# Fitting an antibody Fv to a helical site on a Nostocales PH domain-containing protein

Nonpolar side chains gain from being covered, whereas charged ones give up their water reluctantly unless offered a polar partner. The largely helical site on this PH domain-containing protein from Nostocales mixes the two, so an antibody must deal with both at close quarters.

The target sequence, possibly one domain of the protein, is: MVNEQHHFTSPEQQETEVWIDLMRERLKYLPNKLLAAEIEHYLKTIEENLHNQSLIDNCLYNIQILRLKSQQQPWIKLN

The starting Fv is: VH: QVQLVQSGAEVKKPGSSVKVSCKASGGTFSDDFISWVRQAPGQGLEYLGYIFPDYGDINYNEKFKGRVTITADKSTSTAYMELSSLRSEDTAVYYCAREGLDLGRRPSIRYVWGQGTMVTVSS VL: DVVMTQSPLSLPVTLGQPASISCRSSQSLLKSNRYEYLNWFQQRPGQSPRRLIYKVSRRDSGVPDRFSGSGSGTDFTLKISRVEAEDVGVYYCMQSTGSPYTFGQGTKLEIK

Folding the sequences together gives this model.
């Protein structure tokens, strides 16, 4: 367990844990490793504070800003 | 909400190729994995492959022996699946599907399918 | 390839009664000692598939709580606590632990 306060996690907290894991998988593809590290910081903060919606909201806002910075370039066709 | 709109039905001759498009629109989150699945008439679902468009990470079902090509165009939010050397057994509805990570007030996971594209291969 | 085997393939159910669909994989679906990537999809007549369950037991957004998933290792189950008329269709399990991703054969649920 990441946080001892989660002994009996709610369905909403469990969905958030899965969401974090899926986002981490996507970070492996991000070439800007400094941005990836910043996003990971917020993911860890959420994971350690699953009961604190206000903190989660702030972290999600910052992740959204960082992801928009990483997505400013259009998709490039790849073989 | 992300929506996936696919190109229209196609009738093809054996030996030719088909390219199906899948355009993502709507919602606040859009550039996750895009999968391709087909369904022959009266049959089950068969996985073709996926692409992660931002990085071009691509995975194919090797049963198609290099006949399938999956690409994406980020500027138009459109993914493509091309199947070459068509055979009558390739007659199927072809679907795209997308797993999205919603960044709204509460993290959530959404899985959305396109409407399907009927491809008929006949001589 | 990981083979996914569903049973039964045809499931007639009386309206309001429970239904249970089994899915077995030819090898363990546990990935990195963390999660089993077993998914359940519903396809209503004439419609695109819809994901109901991911990671064995987690309901996708908007899926009614009468649907539940369970299981581990190689044996997995989808349950519908009370079948409604709108539940008619074909149900597929799919593994996304290993490449290529593979589906079960489907279970056709009908109201008898």
């Amino acid at each position: 367990m990441v946080n001892e306060q989660h002994h009996f996690t709610s369905p909403e907290q469990q969905e958030t844990e899965v969401w974090i894991d899926l986002m981490r998988e996507r970070l492996k593809y991000l070439p800007n490793k400094l941005l990836a590290a910043e996003i990971e910081h917020y993911l860890k903060t959420i994971e350690e504070n699953l009961h604190n919606q206000s903190l989660i909201d702030n972290c999600l806002y910052n992740i959204q800003i960082l992801r928009l910075k990483s997505q400013q370039q259009p998709w490039i066709k790849l073989n | 909400q992300v929506q996936l709109v696919q190109s229209g039905a196609e009738v093809k001759k054996p030996g030719s190729s088909v390219k199906v498009s899948c355009k993502a629109s709507g919602g606040t989150f859009s550039d996750d994995f895009i999968s391709w699945v087909r369904q022959a008439p009266g049959q089950g679902l068969e996985y073709l492959g996926y692409i992660f468009p931002d990085y071009g990470d691509i995975n194919y079902n090797e049963k198609f022996k290099g006949r399938v090509t999956i690409t994406a165009d980020k500027s138009t939010s459109t993914a493509y699946m091309e199947l070459s050397s068509l055979r009558s057994e390739d007659t199927a509805v072809y679907y795209c599907a997308r797993e999205g990570l919603d960044l709204g007030r509460r993290p959530s996971i959404r899985y959305v399918w396109g409407q399907g594209t009927m491809v008929t291969v006949s001589s | 390839d990981v083979v996914m085997t569903q049973s039964p393939l045809s499931l007639p159910v009386t309206l309001g009664q429970p239904a249970s669909i089994s899915c077995r994989s030819s090898q363990s679906l546990l990935k990195s000692n963390r999660y089993e990537y077993l998914n359940w999809f519903q396809q209503r007549p004439g419609q695109s598939p819809r994901r109901l369950i991911y990671k064995v037991s987690r309901r996708d957004s908007g899926v009614p709580d009468r649907f539940s998933g369970s299981g581990s290792g190689t044996d997995f189950t989808l349950k519908i606590s009370r079948v409604e008329a709108e539940d008619v269709g074909v149900y597929y399990c799919m593994q996304s632990t290993g490449s290529p991703y593979t589906f079960g054969q489907g279970t056709k649920l009908e109201i008898k």

All structures and binding outcomes here come from computational prediction, not measurement. Numbering runs sequentially along each chain. Antibody residues carry VH or VL, and each step edits the incumbent, the best design so far.

## Step 1: VH Asp31 to Ser and VH Tyr55 to Ile

VH Asp31 in CDR-H1 forms a salt bridge with target Arg67, while VH Tyr55 in CDR-H2 rests against target Tyr29 and Leu30. Substituting serine and isoleucine is predicted to impair binding, so the starting design stays. No reliable pose emerges, and the lost charge, the lost ring or both could be responsible.

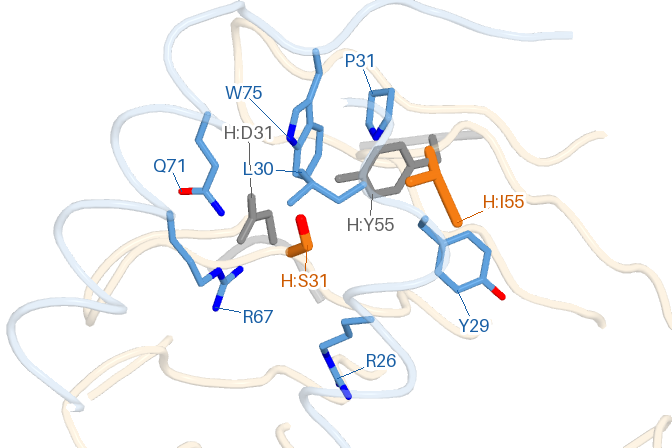
VH Asp31 to Ser and VH Tyr55 to Ile are overlaid on the incumbent's pose, with old side chains gray, new ones orange and target residues, including Tyr29, Leu30 and Arg67, blue. The close-ups each come from a single predicted structure, whose polar contacts are dashed; only those that persist from model to model count as bonds in the text.

## Step 2: VH Ile109 to Val

In CDR-H3, VH Ile109 lies against target Val18, Trp19 and Leu22 and makes a backbone hydrogen bond to Glu15. Valine is predicted to be tolerated, with no clear gain, and is not adopted. It keeps those nonpolar contacts, which probably explains the tolerance, although the Glu15 bond disappears, as does one between VH Asp57 and target Tyr29.

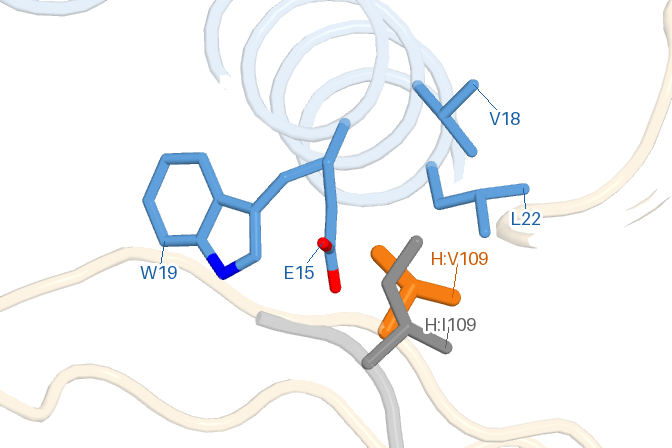
VH Ile109 to Val is shown with target Glu15, Val18, Trp19 and Leu22.

## Step 3: VH Tyr55 to Lys

Lysine replaces the ring lying on target Tyr29 and Leu30. Predicted affinity decreases, and tyrosine stays. The variant cannot be placed with confidence, but a flexible, charged chain is plausibly a poor substitute for a broad aromatic face.

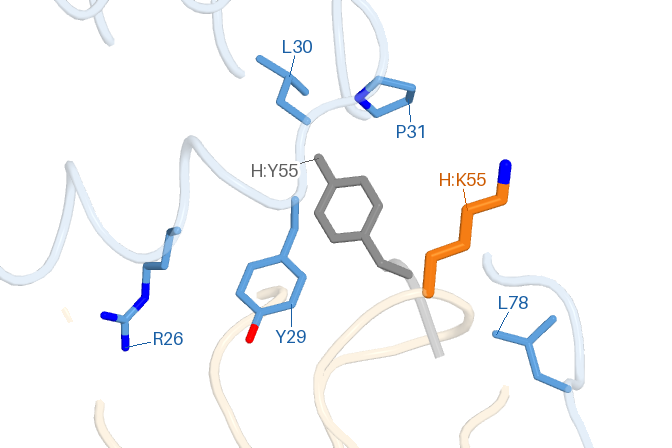
VH Tyr55 to Lys is overlaid on the incumbent's pose near target Tyr29 and Leu30.

## Step 4: VH Tyr55 to Phe and VH Arg110 to Lys

The same ring loses its hydroxyl, and lysine replaces VH Arg110, a CDR-H3 residue with no persistent target contact. The pair is predicted to be damaging and is dropped. With the pose uncertain, contacts cannot explain why such conservative edits matter, nor can the hydroxyl be singled out.

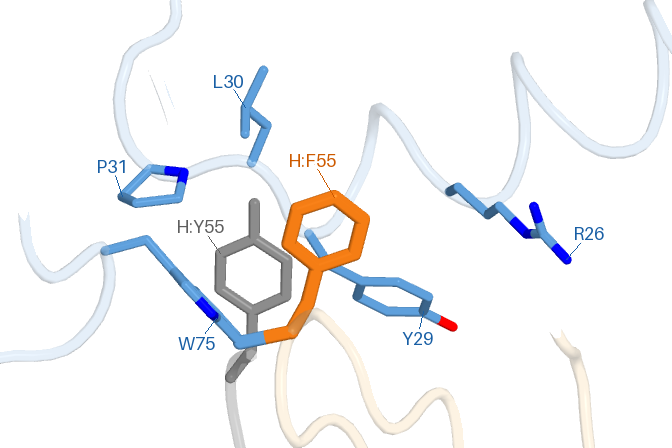
VH Tyr55 to Phe appears beside target Arg26, Tyr29 and Leu30.

## Step 5: VH Asp32 to Tyr and VH Tyr55 to Ser

VH Asp32 in CDR-H1 only grazes target Arg26, while VH Tyr55 covers target Tyr29 and Leu30. Enlarging the first and shrinking the second is predicted to impair binding, and the incumbent stands. No dependable pose results. Serine probably leaves the patch uncovered, though the added tyrosine may also fit poorly.

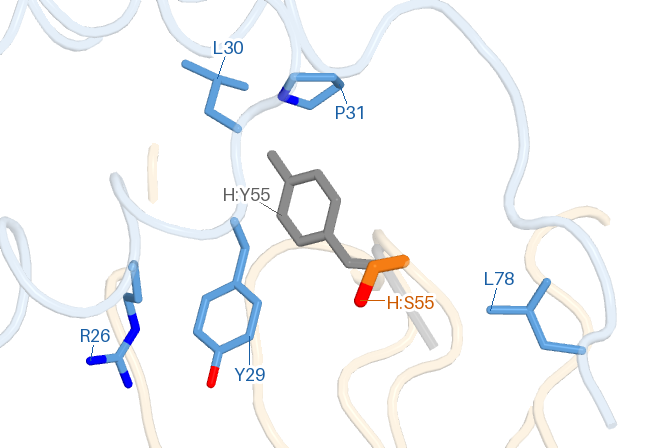
VH Tyr55 to Ser is superimposed on the incumbent's pose by target Tyr29 and Leu30.

## Step 6: VH Leu101 to Trp and VL Arg58 to Gln

VH Leu101 in CDR-H3 nestles among target Trp19, Leu22, Met23 and Arg26, and VL Arg58 in CDR-L2 touches target Val18. With tryptophan and glutamine, predicted affinity decreases, so neither is kept. The geometry is unresolved. An indole may be too large for the leucine's niche, but the VL edit could contribute.

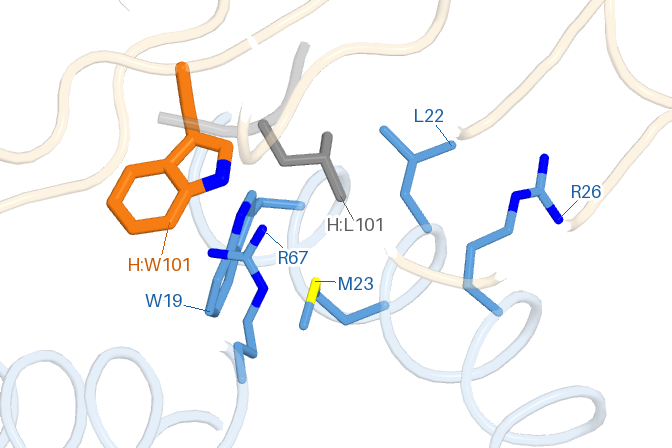
VH Leu101 to Trp is drawn among target Trp19, Leu22, Met23 and Arg26.

## Step 7: VH Arg106 to Trp and VL Tyr54 to Glu

VH Arg106 in CDR-H3 pairs with target Glu12, and framework residue VL Tyr54 leans on target Val18. These edits are predicted to impair binding and are discarded. There is no trustworthy pose, but removing a salt bridge and putting a carboxylate beside valine could each be costly.

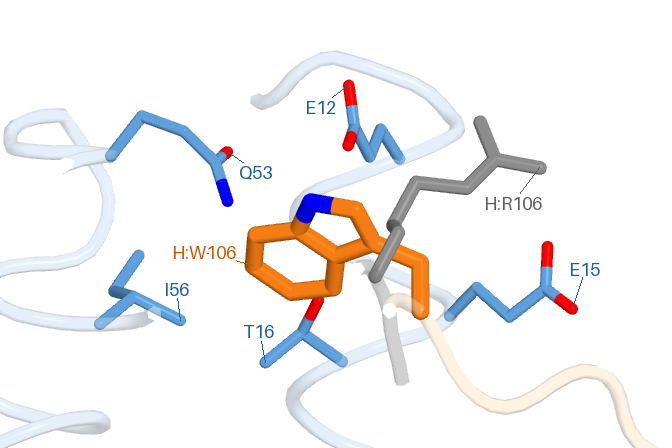
VH Arg106 to Trp is shown near target Glu12 and Glu15.

## Step 8: VH Glu99 to Gly and VL Ser99 to Asp

VH Glu99 in CDR-H3 makes a salt bridge with target Arg26, whereas VL Ser99 in CDR-L3 has no consistent target partner. The combination is predicted to be damaging, leaving the incumbent unchanged. Placement is uncertain. Glycine removes the arginine's countercharge and may loosen the loop, although its effect is not isolated.

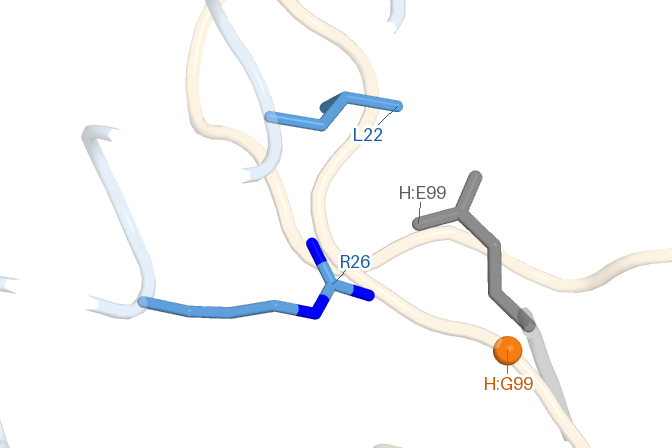
VH Glu99 to Gly is overlaid on the incumbent's pose beside target Leu22 and Arg26.

## Step 9: VH Leu103 to Phe and VL Asn33 to Arg

VH Leu103 in CDR-H3 touches only target Trp19, and VL Asn33 in CDR-L1 makes no lasting target contact. The pair is predicted to improve binding, and both edits enter the incumbent.

Phenylalanine retains target Trp19 and reaches Met23, Ile63, Gln64 and Arg67. Elsewhere, VH Asp54 gains a salt bridge to target Arg67 and VL Tyr37 settles against target Glu25, while VH Asp57 loses its hydrogen bond to target Tyr29. VL Arg33 finds no steady partner, so the ring's wider coverage is the likelier cause, though neither edit is tested alone.

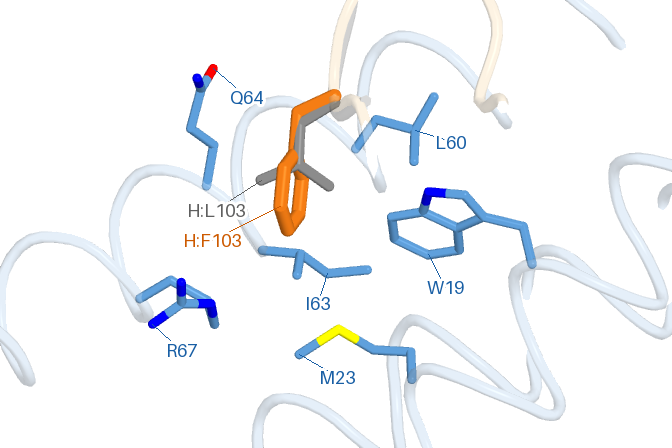
VH Leu103 to Phe appears with target Trp19, Met23, Ile63, Gln64 and Arg67.

## Step 10: VH Ser108 to Ile and VH Ile109 to Thr

These CDR-H3 neighbours make backbone hydrogen bonds to target Trp19 and Glu15, respectively, and VH Ile109 also contacts target Val18, Trp19 and Leu22. Predicted affinity decreases, and both edits are set aside. VH Ile108 merely brushes the target, VH Thr109 keeps only target Leu22, and both bonds vanish. VL Tyr54 and VL Arg58 gain packing against target Asp21. Added polarity or a shifted backbone may unseat the loop.

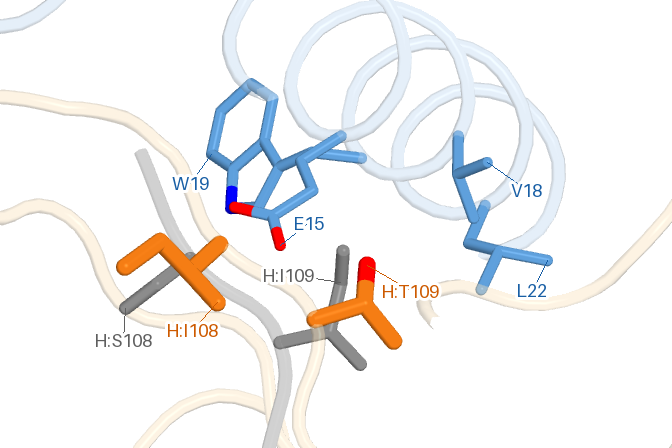
VH Ser108 to Ile and VH Ile109 to Thr are drawn with target Glu15, Val18, Trp19 and Leu22.

## Step 11: VH Phe52 to Leu and VL Arg58 to Tyr

VH Phe52 in CDR-H2 sits against target Arg26 and Tyr29, and VL Arg58 now forms a salt bridge with target Asp21. Predicted affinity increases greatly, making this variant the incumbent.

Leucine keeps target Tyr29, tyrosine covers target Val18, and the pose shifts. VH Tyr55 reaches target Leu27, VH Arg106 pairs with target Glu15, and VL Lys31 meets target Glu25. Some contacts go, including the hydrogen bond from VL Tyr37 to target Glu25. The gain may reflect a better seating of the whole Fv and cannot be assigned to either edit.

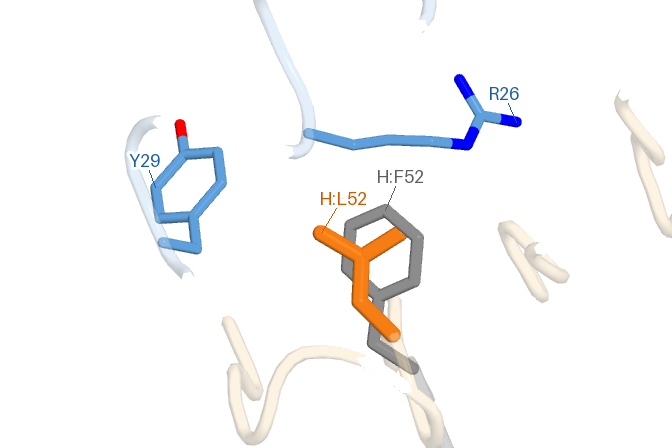
VH Phe52 to Leu is shown against target Arg26 and Tyr29.

## Step 12: VH Glu99 to Arg and VH Ile109 to Leu

VH Glu99 holds target Arg26 through a salt bridge and a backbone hydrogen bond, while VH Ile109 covers target Val18, Trp19 and Leu22. The edits are predicted to be severely damaging and are rejected. No convincing pose is found. Repulsion between arginines is the natural suspect and, like step 8, suggests a need for the acid, but leucine's different branching may also matter.

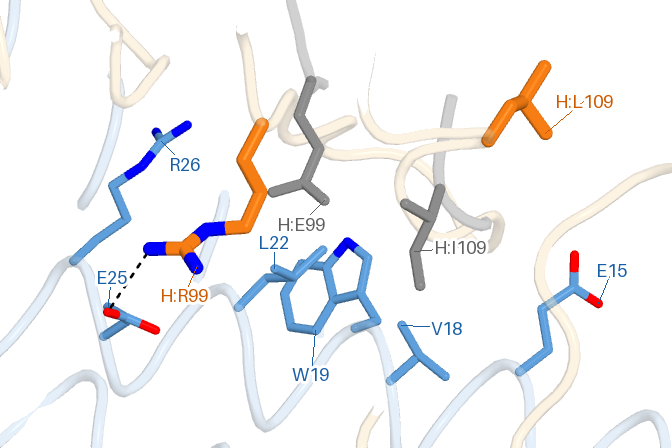
VH Glu99 to Arg and VH Ile109 to Leu appear with target Val18, Trp19, Leu22 and Arg26.

## Step 13: VH Arg105 to Gln and VL Tyr37 to Arg

VH Arg105 in CDR-H3 has a salt bridge to target Asp57 and a backbone hydrogen bond to target Gln53. VL Tyr37 in CDR-L1 hydrogen-bonds to target Asp21 and touches Leu22. Replacing both is predicted to impair binding, so the incumbent holds.

Glutamine only skims the surface. VL Arg37 and VL Arg33 both pair with target Glu25, but hydrogen bonds from VH Ser108 to target Trp19 and VL Ser32 to target Asp21 are lost. The new ion pairs apparently do not repay the losses.

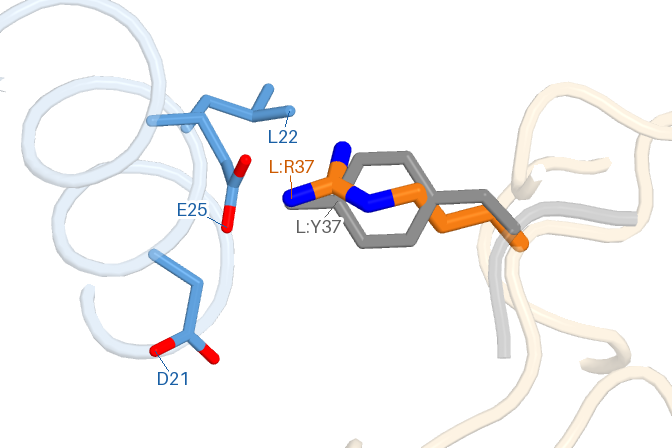
VL Tyr37 to Arg is drawn beside target Asp21, Leu22 and Glu25.

## Step 14: VH Asp57 to Lys

This edit reverses the charge of a CDR-H2 residue resting on target Tyr29. It is predicted to be advantageous and is carried forward. Lysine touches the same tyrosine, so the contacts do not explain the gain. Its methylenes or positive charge may suit the aromatic face better than a carboxylate does.

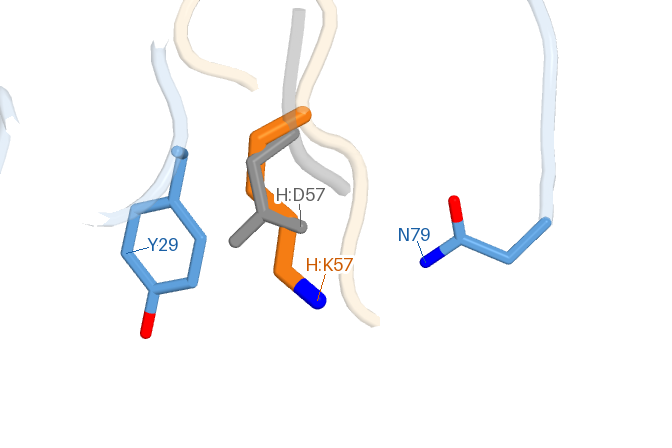
VH Asp57 to Lys is shown with target Tyr29 and Asn79.

## Step 15: VH Asp31 to Trp

VH Asp31 now touches target Met23, pairs with Arg67 and makes a backbone hydrogen bond to Arg26. With tryptophan, predicted affinity decreases, and aspartate stays. The indole adds target Leu27 and Ile39 but forfeits the salt bridge. Among other rearrangements, VH Phe33 leaves target Arg26 and VH Tyr55 leaves target Leu27. Charge pairing seems worth more here than bulk, which also fits step 1.

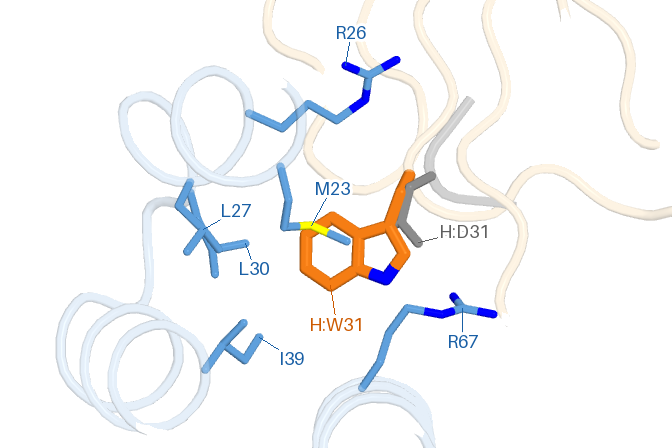
VH Asp31 to Trp appears among target Met23, Arg26, Leu27, Ile39 and Arg67.

## The resulting design and what the target wants

The best design comes from step 14 and carries VH Phe52 to Leu, VH Asp57 to Lys, VH Leu103 to Phe, VL Asn33 to Arg and VL Arg58 to Tyr. Its interface is confidently modelled, and its predicted binding is far better than the starting design's.

Its sequence is: VH: QVQLVQSGAEVKKPGSSVKVSCKASGGTFSDDFISWVRQAPGQGLEYLGYILPDYGKINYNEKFKGRVTITADKSTSTAYMELSSLRSEDTAVYYCAREGLDFGRRPSIRYVWGQGTMVTVSS VL: DVVMTQSPLSLPVTLGQPASISCRSSQSLLKSRRYEYLNWFQQRPGQSPRRLIYKVSYRDSGVPDRFSGSGSGTDFTLKISRVEAEDVGVYYCMQSTGSPYTFGQGTKLEIK

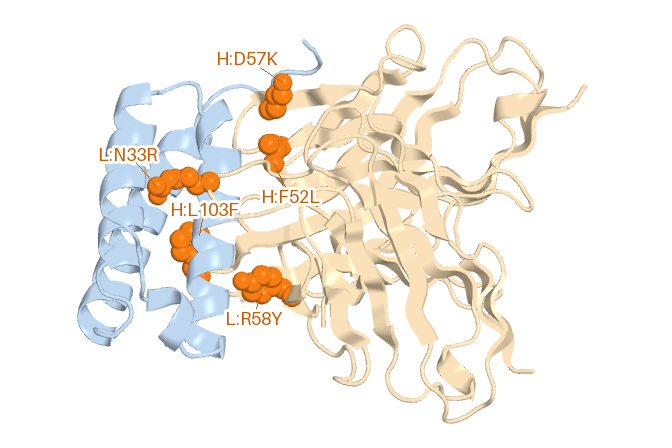
The final complex shows the target in pale blue and the Fv in pale orange, with side chains that differ from the start as orange spheres.

The predictions favor a nonpolar CDR-H3 core over target Val18, Trp19, Leu22 and Met23: leucine at VH 101, phenylalanine at VH 103, and isoleucine or valine at VH 109. Around target Tyr29 they favor VH Tyr55 flanked by VH Leu52 and VH Lys57. Tyrosines at VL 37, 54 and 58 cover the helix from target Val18 to Glu25.

They also favor keeping charges matched, with VH Glu99 against target Arg26, VH Asp31 against target Arg67, and VH Arg106 near target Glu12 and Glu15. They disfavor giving up these pairs for bulk, replacing VH Tyr55, crowding VH 101 or making VH 109 polar. The evidence is most direct for the single edits at VH 31, 55 and 57 and for valine at VH 109; the other preferences are inferred from paired edits and modelled contacts.